The target is a winged helix-turn-helix transcriptional regulator from Bosea.

Target sequence: MKTEDMLIGALLRVPAQAIQRRLIKELNAAGFDELRLPHMAVLQFPGPDKVRPGTLAERAGVSKQAINQLLRSLEGFGYIVRSDVQGEGGARLIHFTERGHAAFSKMVDVLRDIEREWSTELGPERFAQLKALLFLVWDSPLAR

Starting nanobody, numbered sequentially along the chain: EVQLVESGGGLVQAGGSLRLSCVASGITLGGFPIAWYRQPPGNERDWVATIWRRDTDYADSVKGRFTVSRDNAKNTLYLQMNSLEPEDTATYYCWDQLNRIWGQGTLVTVSS

Predicted structure:
Amino acid sequence: MKTEDMLIGALLRVPAQAIQRRLIKELNAAGFDELRLPHMAVLQFPGPDKVRPGTLAERAGVSKQAINQLLRSLEGFGYIVRSDVQGEGGARLIHFTERGHAAFSKMVDVLRDIEREWSTELGPERFAQLKALLFLVWDSPLAR
Amino acid sequence: EVQLVESGGGLVQAGGSLRLSCVASGITLGGFPIAWYRQPPGNERDWVATIWRRDTDYADSVKGRFTVSRDNAKNTLYLQMNSLEPEDTATYYCWDQLNRIWGQGTLVTVSS
Repeated sequence: MKTEDMLIGALLRVPAQAIQRRLIKELNAAGFDELRLPHMAVLQFPGPDKVRPGTLAERAGVSKQAINQLLRSLEGFGYIVRSDVQGEGGARLIHFTERGHAAFSKMVDVLRDIEREWSTELGPERFAQLKALLFLVWDSPLAR
Repeated sequence: EVQLVESGGGLVQAGGSLRLSCVASGITLGGFPIAWYRQPPGNERDWVATIWRRDTDYADSVKGRFTVSRDNAKNTLYLQMNSLEPEDTATYYCWDQLNRIWGQGTLVTVSS
């Protein structure tokens, strides 16, 4: 199969989905057994700490209702809490619990492991080039 | 080693403006969320604002008055504070969520 026969959307989607499955697997193995793939809509880097639900919904490309269902699930499992501060006219902020911080810290460690694995597989020069090209798109009009 | 250094604090009269800076070293700003917190005298640190990519969030007490922004060329985060009130008096800190690093803080005093 030649690269010119592939569309960029699939080339990005398949590796991204593999990363998310790996994150859940490693988090479950580390003792965070409640976490499932849909929770990644909330937990995906940079995570929900000090973020409002509307921002999370926008980030994940889903409805506010869908995000709130996931937030209630994560709150029930003890990963997050809502802000205790009552502000006039403001939505409650999401805060990590100690368990939530631990899970997120583990997730970051796994992401770093994945990058080392990709660097080994592709070679460090090619991996660095891949990251550099993705970075040009990441915070550009192309990614809006 | 990741370091965050805040500056730009000082004494300002109520209604005035001030711009704080947070210079990062050991990491490139923009690839992770970075936040401003403040600690009023005798109180705990309170969240002020966070920036991640194009997303910004603000505490209700400062929304509309404070603006967070980033200058990639200088690896610097800014907090523009307008319409300052005596209640804004605090030591202001940068917080790097990824590395869990605080800056040393810069004092803002708002006189009535």

All structures and effects on binding here are a prediction model's estimates, and none is measured.

## Candidate 1: Leu98Ser/Asn99Trp

The starting nanobody is our first template, the design to beat. In its CDR3, Leu98 rests against target Phe45 and Val108, while Asn99 grazes target Arg112. Of template and variant, the better predicted binder is the template. The variant has no reliable pose. Losing leucine's hydrophobic contact may matter, but so may the added tryptophan.

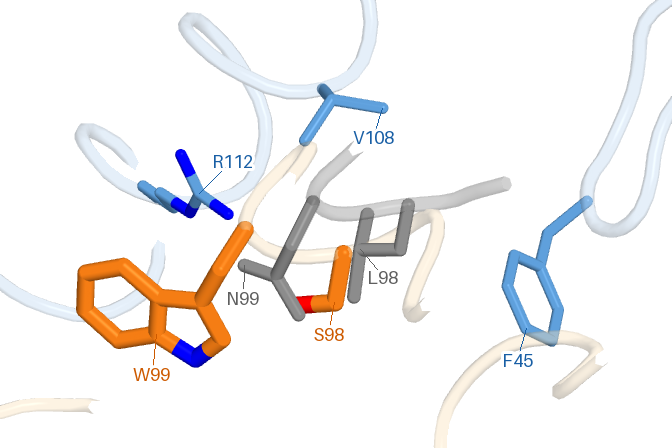
Leu98Ser/Asn99Trp near target Phe45, Val108 and Arg112, with old side chains gray, new ones orange and target residues blue. In every panel, a dashed line is a polar contact in that particular model; the discussion ignores those that don't recur across predictions.

## Candidate 2: Gly30Tyr

Gly30, in CDR1, only brushes target Trp138. The variant performs on par with the template in the prediction. Tyrosine reaches target Phe135, but this extra packing brings no evident gain, and glycine stays.

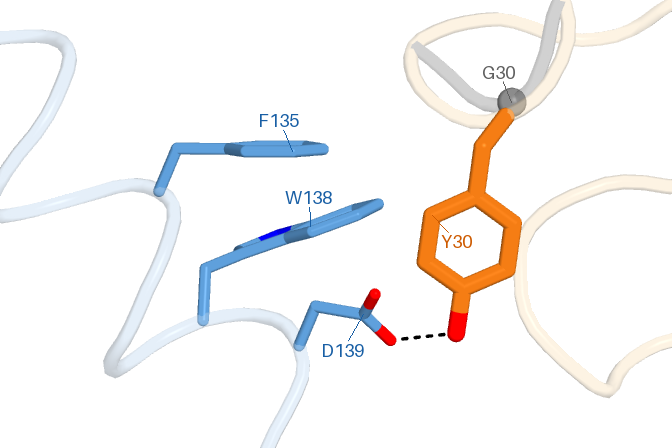
Gly30Tyr beside target Phe135, Trp138 and Asp139.

## Candidate 3: Asp55Thr/Asp57Leu

In CDR2, Asp55 lightly touches target Thr55 and Arg59. Asp57 forms a salt bridge with target Arg52 and a hydrogen bond to target Thr55. One would expect the variant to bind far more weakly than the template. No dependable pose emerges. Leucine may sit poorly among these polar partners, though the two replacements cannot be separated.

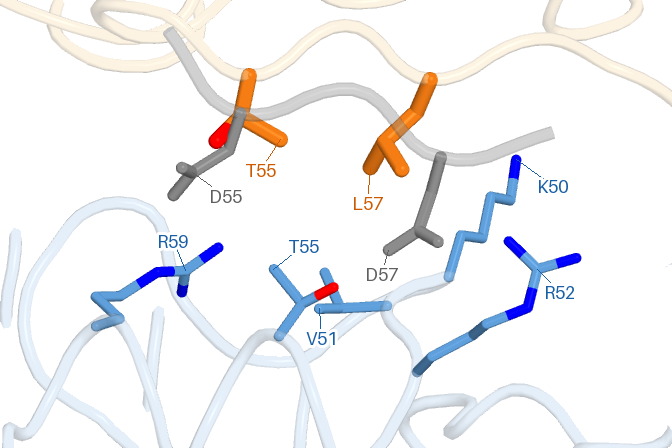
Asp55Thr/Asp57Leu with target Arg52, Thr55 and Arg59.

## Candidate 4: Pro33Val/Arg100His

Pro33 of CDR1 lies against target Phe45 and Pro46, and Arg100 of CDR3 skims target His101 and Ser105. The template is the better predicted binder of the two. The variant's placement is uncertain, so contacts cannot tell us which replacement is responsible.

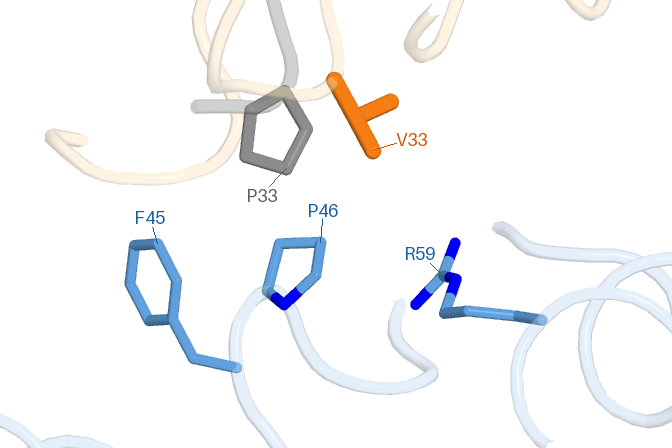
Pro33Val near target Phe45, Pro46 and Arg59.

## Candidate 5: Phe32Leu

The ring of Phe32, in CDR1, meets target Phe45. In the model, the variant outperforms the template and takes its place. Leu32 makes no persistent target contact, so contacts do not explain the gain. Perhaps the smaller side chain lets the loop settle more comfortably.

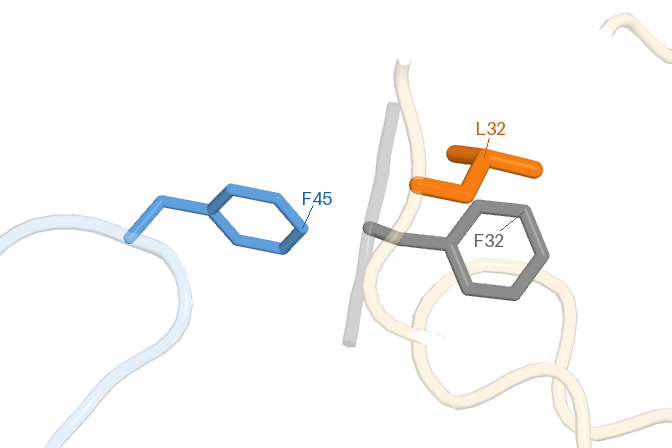
Phe32Leu beside target Phe45.

## Candidate 6: Thr56Val/Leu98Arg

Thr56 of CDR2 has no regular partner. Leu98 contacts target Phe45, and its backbone hydrogen-bonds to target Arg112. We expect weaker binding from the variant than from the template. Val56 also lacks a partner, while Arg98 keeps the Phe45 contact but brings positive charge close to Arg112. Repulsion is a plausible cause.

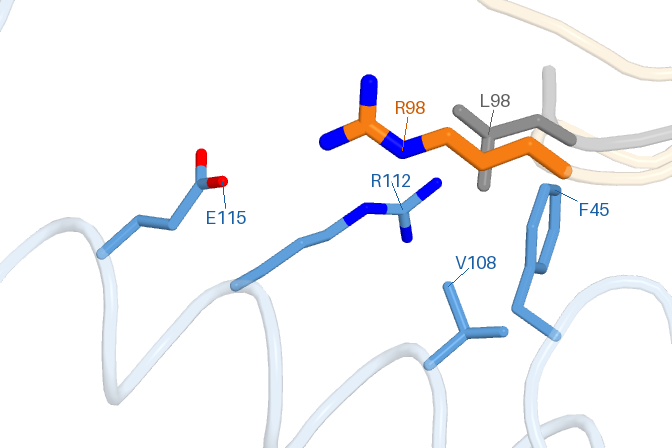
Leu98Arg among target Phe45, Val108, Arg112 and Glu115.

## Candidate 7: Gly30Asp/Asp57Gly

Gly30 grazes target Phe135 and Trp138, and Asp57 pairs with target Arg52. Neither variant nor template is the better predicted binder, so the template stays. Asp30 leans on Phe135 but approaches the like-charged target Asp139. Salt bridges disappear at position 57 and between binder Arg70 and target Asp139, suggesting that neither is indispensable here.

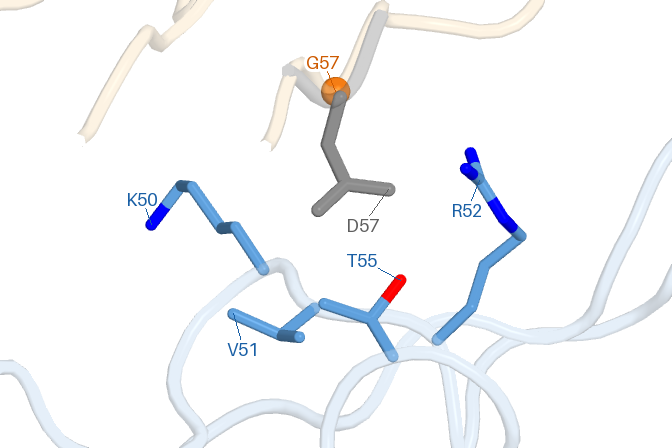
Asp57Gly near target Lys50, Val51, Arg52 and Thr55.

## Candidate 8: Gln97Ile

Gln97, in CDR3, hydrogen-bonds to the backbone of target Pro46. The variant's computed performance matches the template's, and glutamine is kept. Isoleucine finds no lasting partner, but binder Leu98 gains contact with target Val108, which may offset the lost bond.

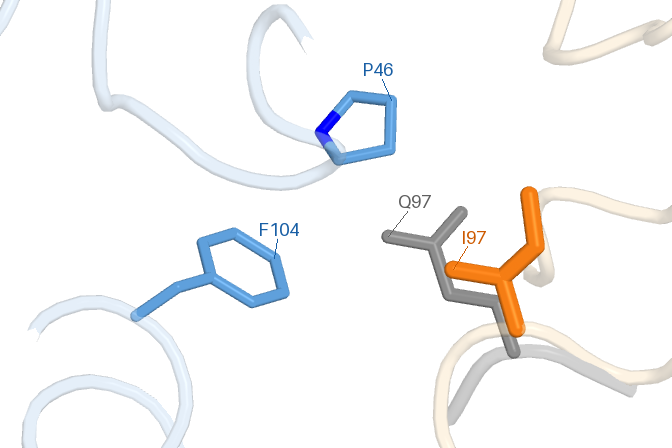
Gln97Ile near target Pro46 and Phe104.

## Candidate 9: Gly30Ser/Tyr58Arg

Gly30 sits at the edge of target Phe135 and Trp138, while Tyr58 of CDR2 has no stable contact. One would expect the variant to bind about as tightly as the template, which we retain. Ser30 remains peripheral. Arg58 gains a salt bridge to target Glu88, but binder Arg70 loses its bridge to target Asp139, possibly an even trade.

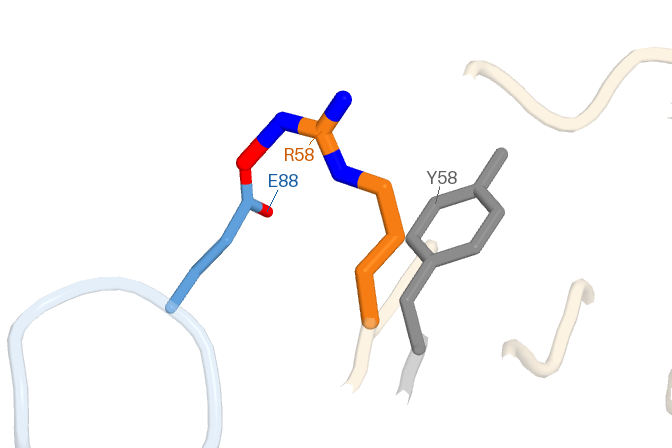
Tyr58Arg beside target Glu88.

## Candidate 10: Asp55Phe/Asp57Thr

Binder Asp55 touches target Thr55 and pairs with target Arg59, but also lies near the like-charged target Glu58. Asp57 bridges to target Arg52. The better predicted binder is the variant, which becomes the template. Phe55 lies across Thr55, Glu58 and Arg59, while Thr57 only brushes the Arg52 region. The ring probably helps by removing repulsion and covering the aliphatic stems of charged side chains, although its effect is not isolated.

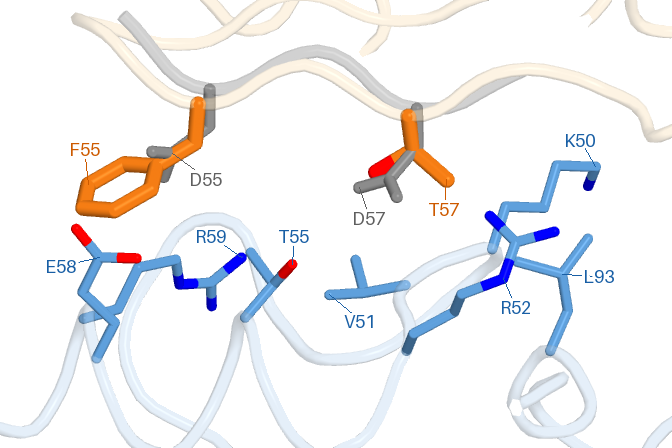
Asp55Phe/Asp57Thr with target Arg52, Thr55, Glu58 and Arg59.

## Candidate 11: Leu32Phe

Leu32 has no consistent target partner, and this replacement restores the original residue. The variant performs worse than the template in the model. The ring regains target Phe45, and binder Arg100 adds a hydrogen bond to target Ser105, so contacts again fail to explain the result. Leucine has now been preferred in two backgrounds.

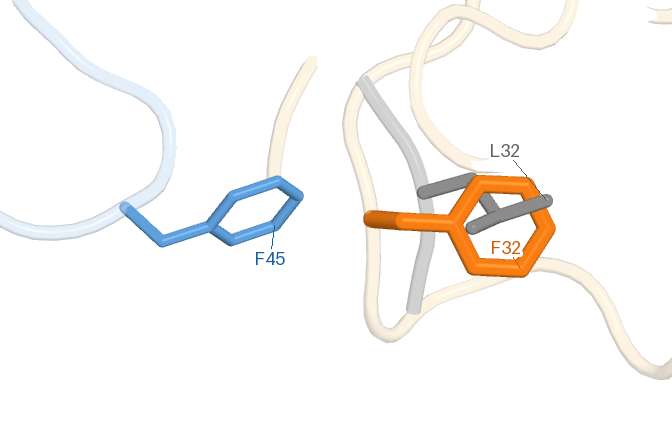
Leu32Phe next to target Phe45.

## Candidate 12: Arg53His

Arg53, in CDR2, rests on target Trp138 and Asp139 and hydrogen-bonds to the Trp138 backbone. We expect the variant to bind more tightly than the template, and carry it forward. Histidine keeps both interactions with Trp138, while the binder's framework Asn72 gains a hydrogen bond to Asp139. The shorter side chain may leave room for that bond.

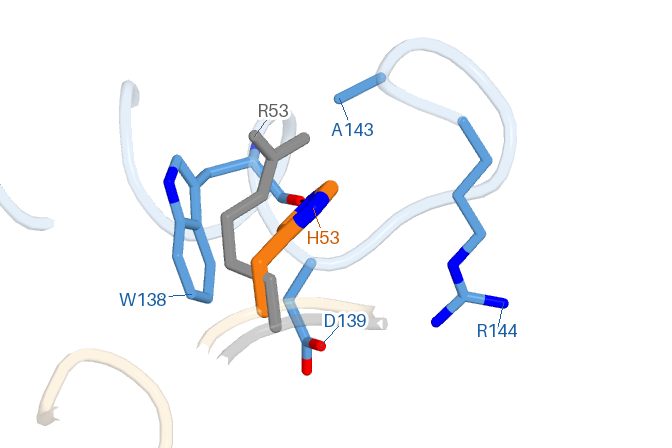
Arg53His with target Trp138, Asp139, Ala143 and Arg144.

## Candidate 13: Arg54Ser/Leu98Tyr

Arg54 of CDR2 pairs with target Glu58 and touches target Arg144. Leu98 contacts target Phe45 and Val108, with a backbone hydrogen bond to target Arg112. The template is by far the better predicted binder. The variant cannot be placed reliably. Serine is probably too short for arginine's contacts, and tyrosine may bury a hydroxyl in a nonpolar patch; either could be responsible.

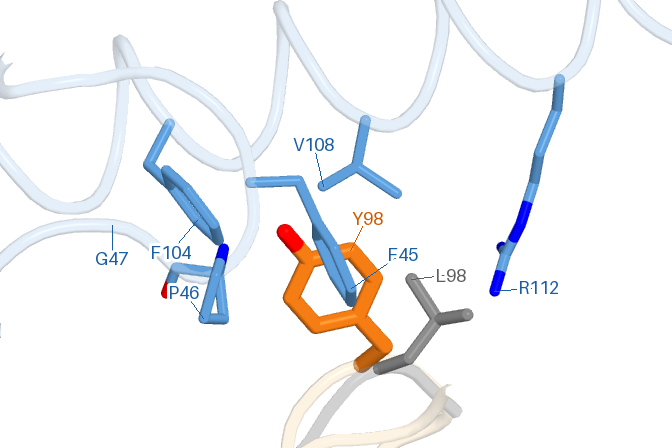
Leu98Tyr, laid onto the earlier design's pose, near target Phe45, Phe104, Val108 and Arg112.

## Candidate 14: Gly31Tyr/Pro33Glu/Thr57Asp

In CDR1, Gly31 skims target Phe45, Phe135 and Trp138, and Pro33 contacts target Phe45 and Pro46. Thr57 grazes target Arg52 and its neighbors. The variant's modelled performance exceeds the template's, so all three replacements are kept.

The pose shifts. Tyr31 packs against Phe45 and Trp138, Glu33 retains Pro46 and pairs with target Arg59, and Asp57 recovers its bonds to target Arg52 and Thr55. The binder's framework Asp46 reaches target Glu88 and Gly89, while binder Arg54 loses its salt bridge. Aromatic packing and complementary charges plausibly share the credit.

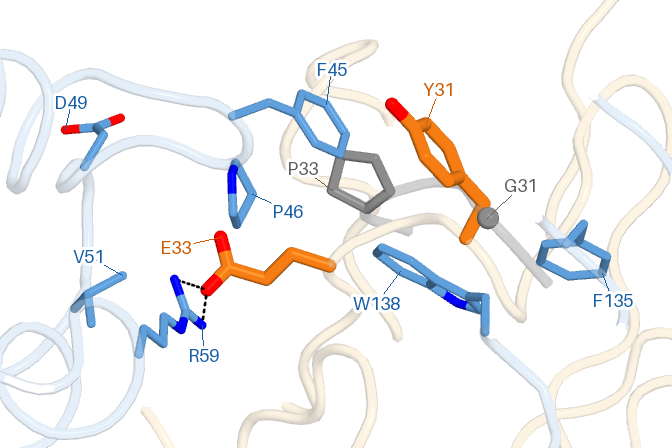
Gly31Tyr/Pro33Glu with target Phe45, Pro46, Arg59 and Trp138.

## Candidate 15: Thr28Phe/Glu33Trp/Phe55Gln

Thr28 of CDR1 touches target Phe135, Glu33 engages target Pro46 and Arg59, and Phe55 covers target Glu58 and Arg59. One would expect the variant to bind far more weakly than the template. The pose moves, and binder Tyr31 leaves target Phe45. Phe28 still meets Phe135, Trp33 keeps Pro46 without the salt bridge, and Gln55 hydrogen-bonds to target Thr55 and Arg59. Those new bonds apparently cannot repay the lost charge pair and packing.

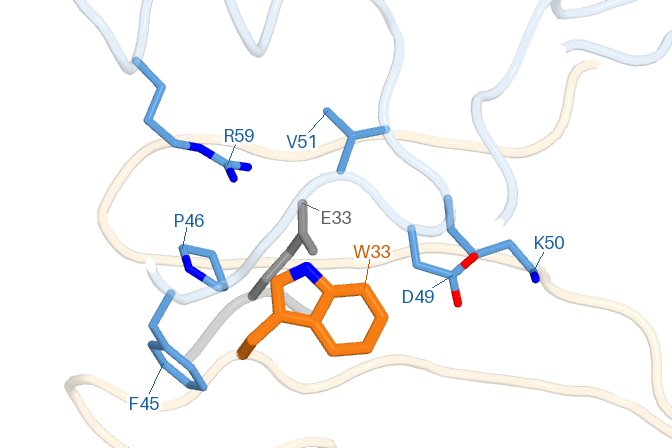
Glu33Trp near target Phe45, Pro46 and Arg59.

## Candidate 16: Gln97Lys/Leu98Phe

Gln97 now hydrogen-bonds to target Asp49, backbone included, and Leu98 touches only target Phe45. Of the two designs, the variant is the better predicted binder and becomes the template. Lys97 donates hydrogen bonds to the backbone of target Pro46, Gly47 and Asp49, despite the nearby positive charge of target Arg59. Phe98 spans target Phe45, Phe104 and Val108. An amine suits a cluster of carbonyls and a nonpolar ring suits a hydrophobic patch, so both may contribute.

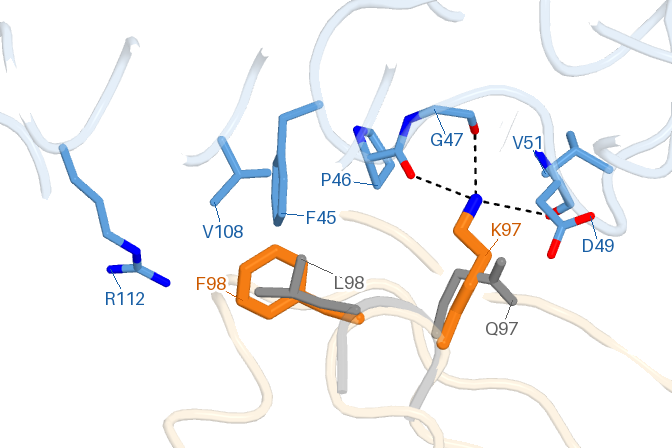
Gln97Lys/Leu98Phe with target Phe45, Pro46, Gly47, Asp49 and Val108.

## Candidate 17: His53Arg/Phe98Val

His53 contacts target Trp138 and Ala143 and bonds to the Trp138 backbone, while Phe98 covers target Phe45, Phe104 and Val108. The variant falls below the template in the prediction. Arg53 adds a backbone bond to Ala143, but binder Asn72 loses its bond to target Asp139, mirroring candidate 12. Val98 reaches only Phe45. Both losses probably count.

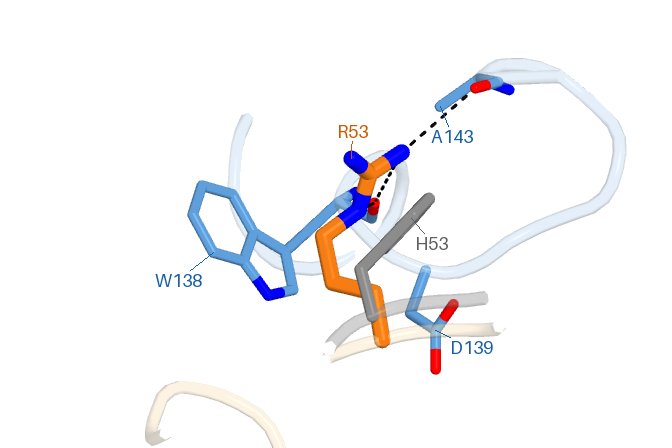
His53Arg beside target Trp138, Asp139 and Ala143.

## Candidate 18: Phe55Tyr

Phe55 lies over target Glu58 and Arg59. We expect the variant to bind about as tightly as the template, so phenylalanine stays. Tyrosine covers the same two residues, suggesting that the ring does the work and the hydroxyl adds little.

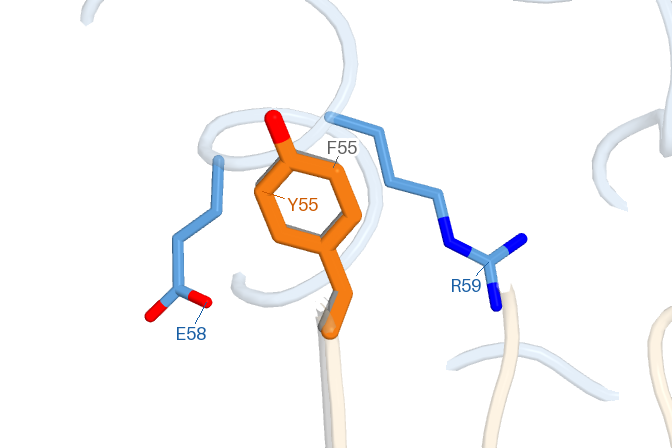
Phe55Tyr against target Glu58 and Arg59.

## The resulting design

Candidate 16 is the best overall, with a confidently modelled interface and far better predicted binding than the starting nanobody. It carries Gly31Tyr/Phe32Leu/Pro33Glu/Arg53His/Asp55Phe/Gln97Lys/Leu98Phe, and position 57 has returned to aspartate.

Final sequence: EVQLVESGGGLVQAGGSLRLSCVASGITLGYLEIAWYRQPPGNERDWVATIWHRFTDYADSVKGRFTVSRDNAKNTLYLQMNSLEPEDTATYYCWDKFNRIWGQGTLVTVSS

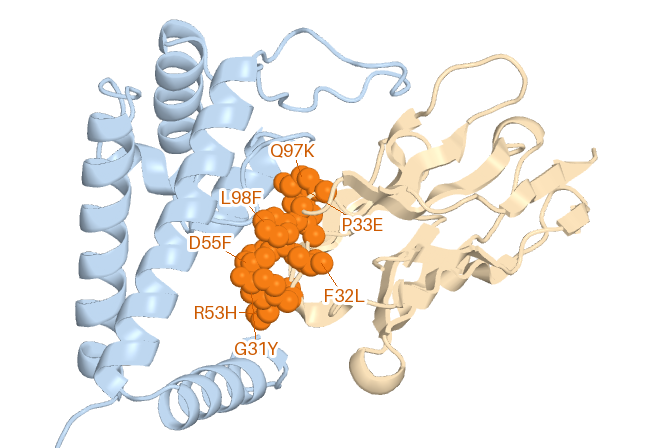
The final complex, with the target pale blue, the binder pale orange and side chains that differ from the start as orange spheres.

## What this target wants

The predictions favor covering the target's hydrophobic surface around Phe45 and Trp138. Binder Phe98 spans target Phe45, Phe104 and Val108, and binder Tyr31 links target Phe45 to Trp138. The binder's Leu32 also reaches target Phe45 in the final model, and its unchanged Trp52 contacts target Pro46, Arg59 and Trp138. Leucine over phenylalanine at binder position 32, and histidine over arginine at 53, are the preferences established by single replacements.

Around this core, the favored binder has an acid at 33 for target Arg59, an aromatic ring at 55 over target Glu58 and Arg59, and lysine at 97 for the target's backbone carbonyls. Binder Asp57 and Asp60 pair with target Arg52, although position 57 can tolerate glycine or threonine. Positions 30 and 58 of the binder offer no evident gain from the replacements tried.

The predictions argue against small, charged or hydroxyl-bearing residues at binder position 98, against shortening binder Arg54, and against giving up the acid at 33 together with the ring at 55. These cautions come from combined replacements, so they are less certain than the preferences at 32 and 53.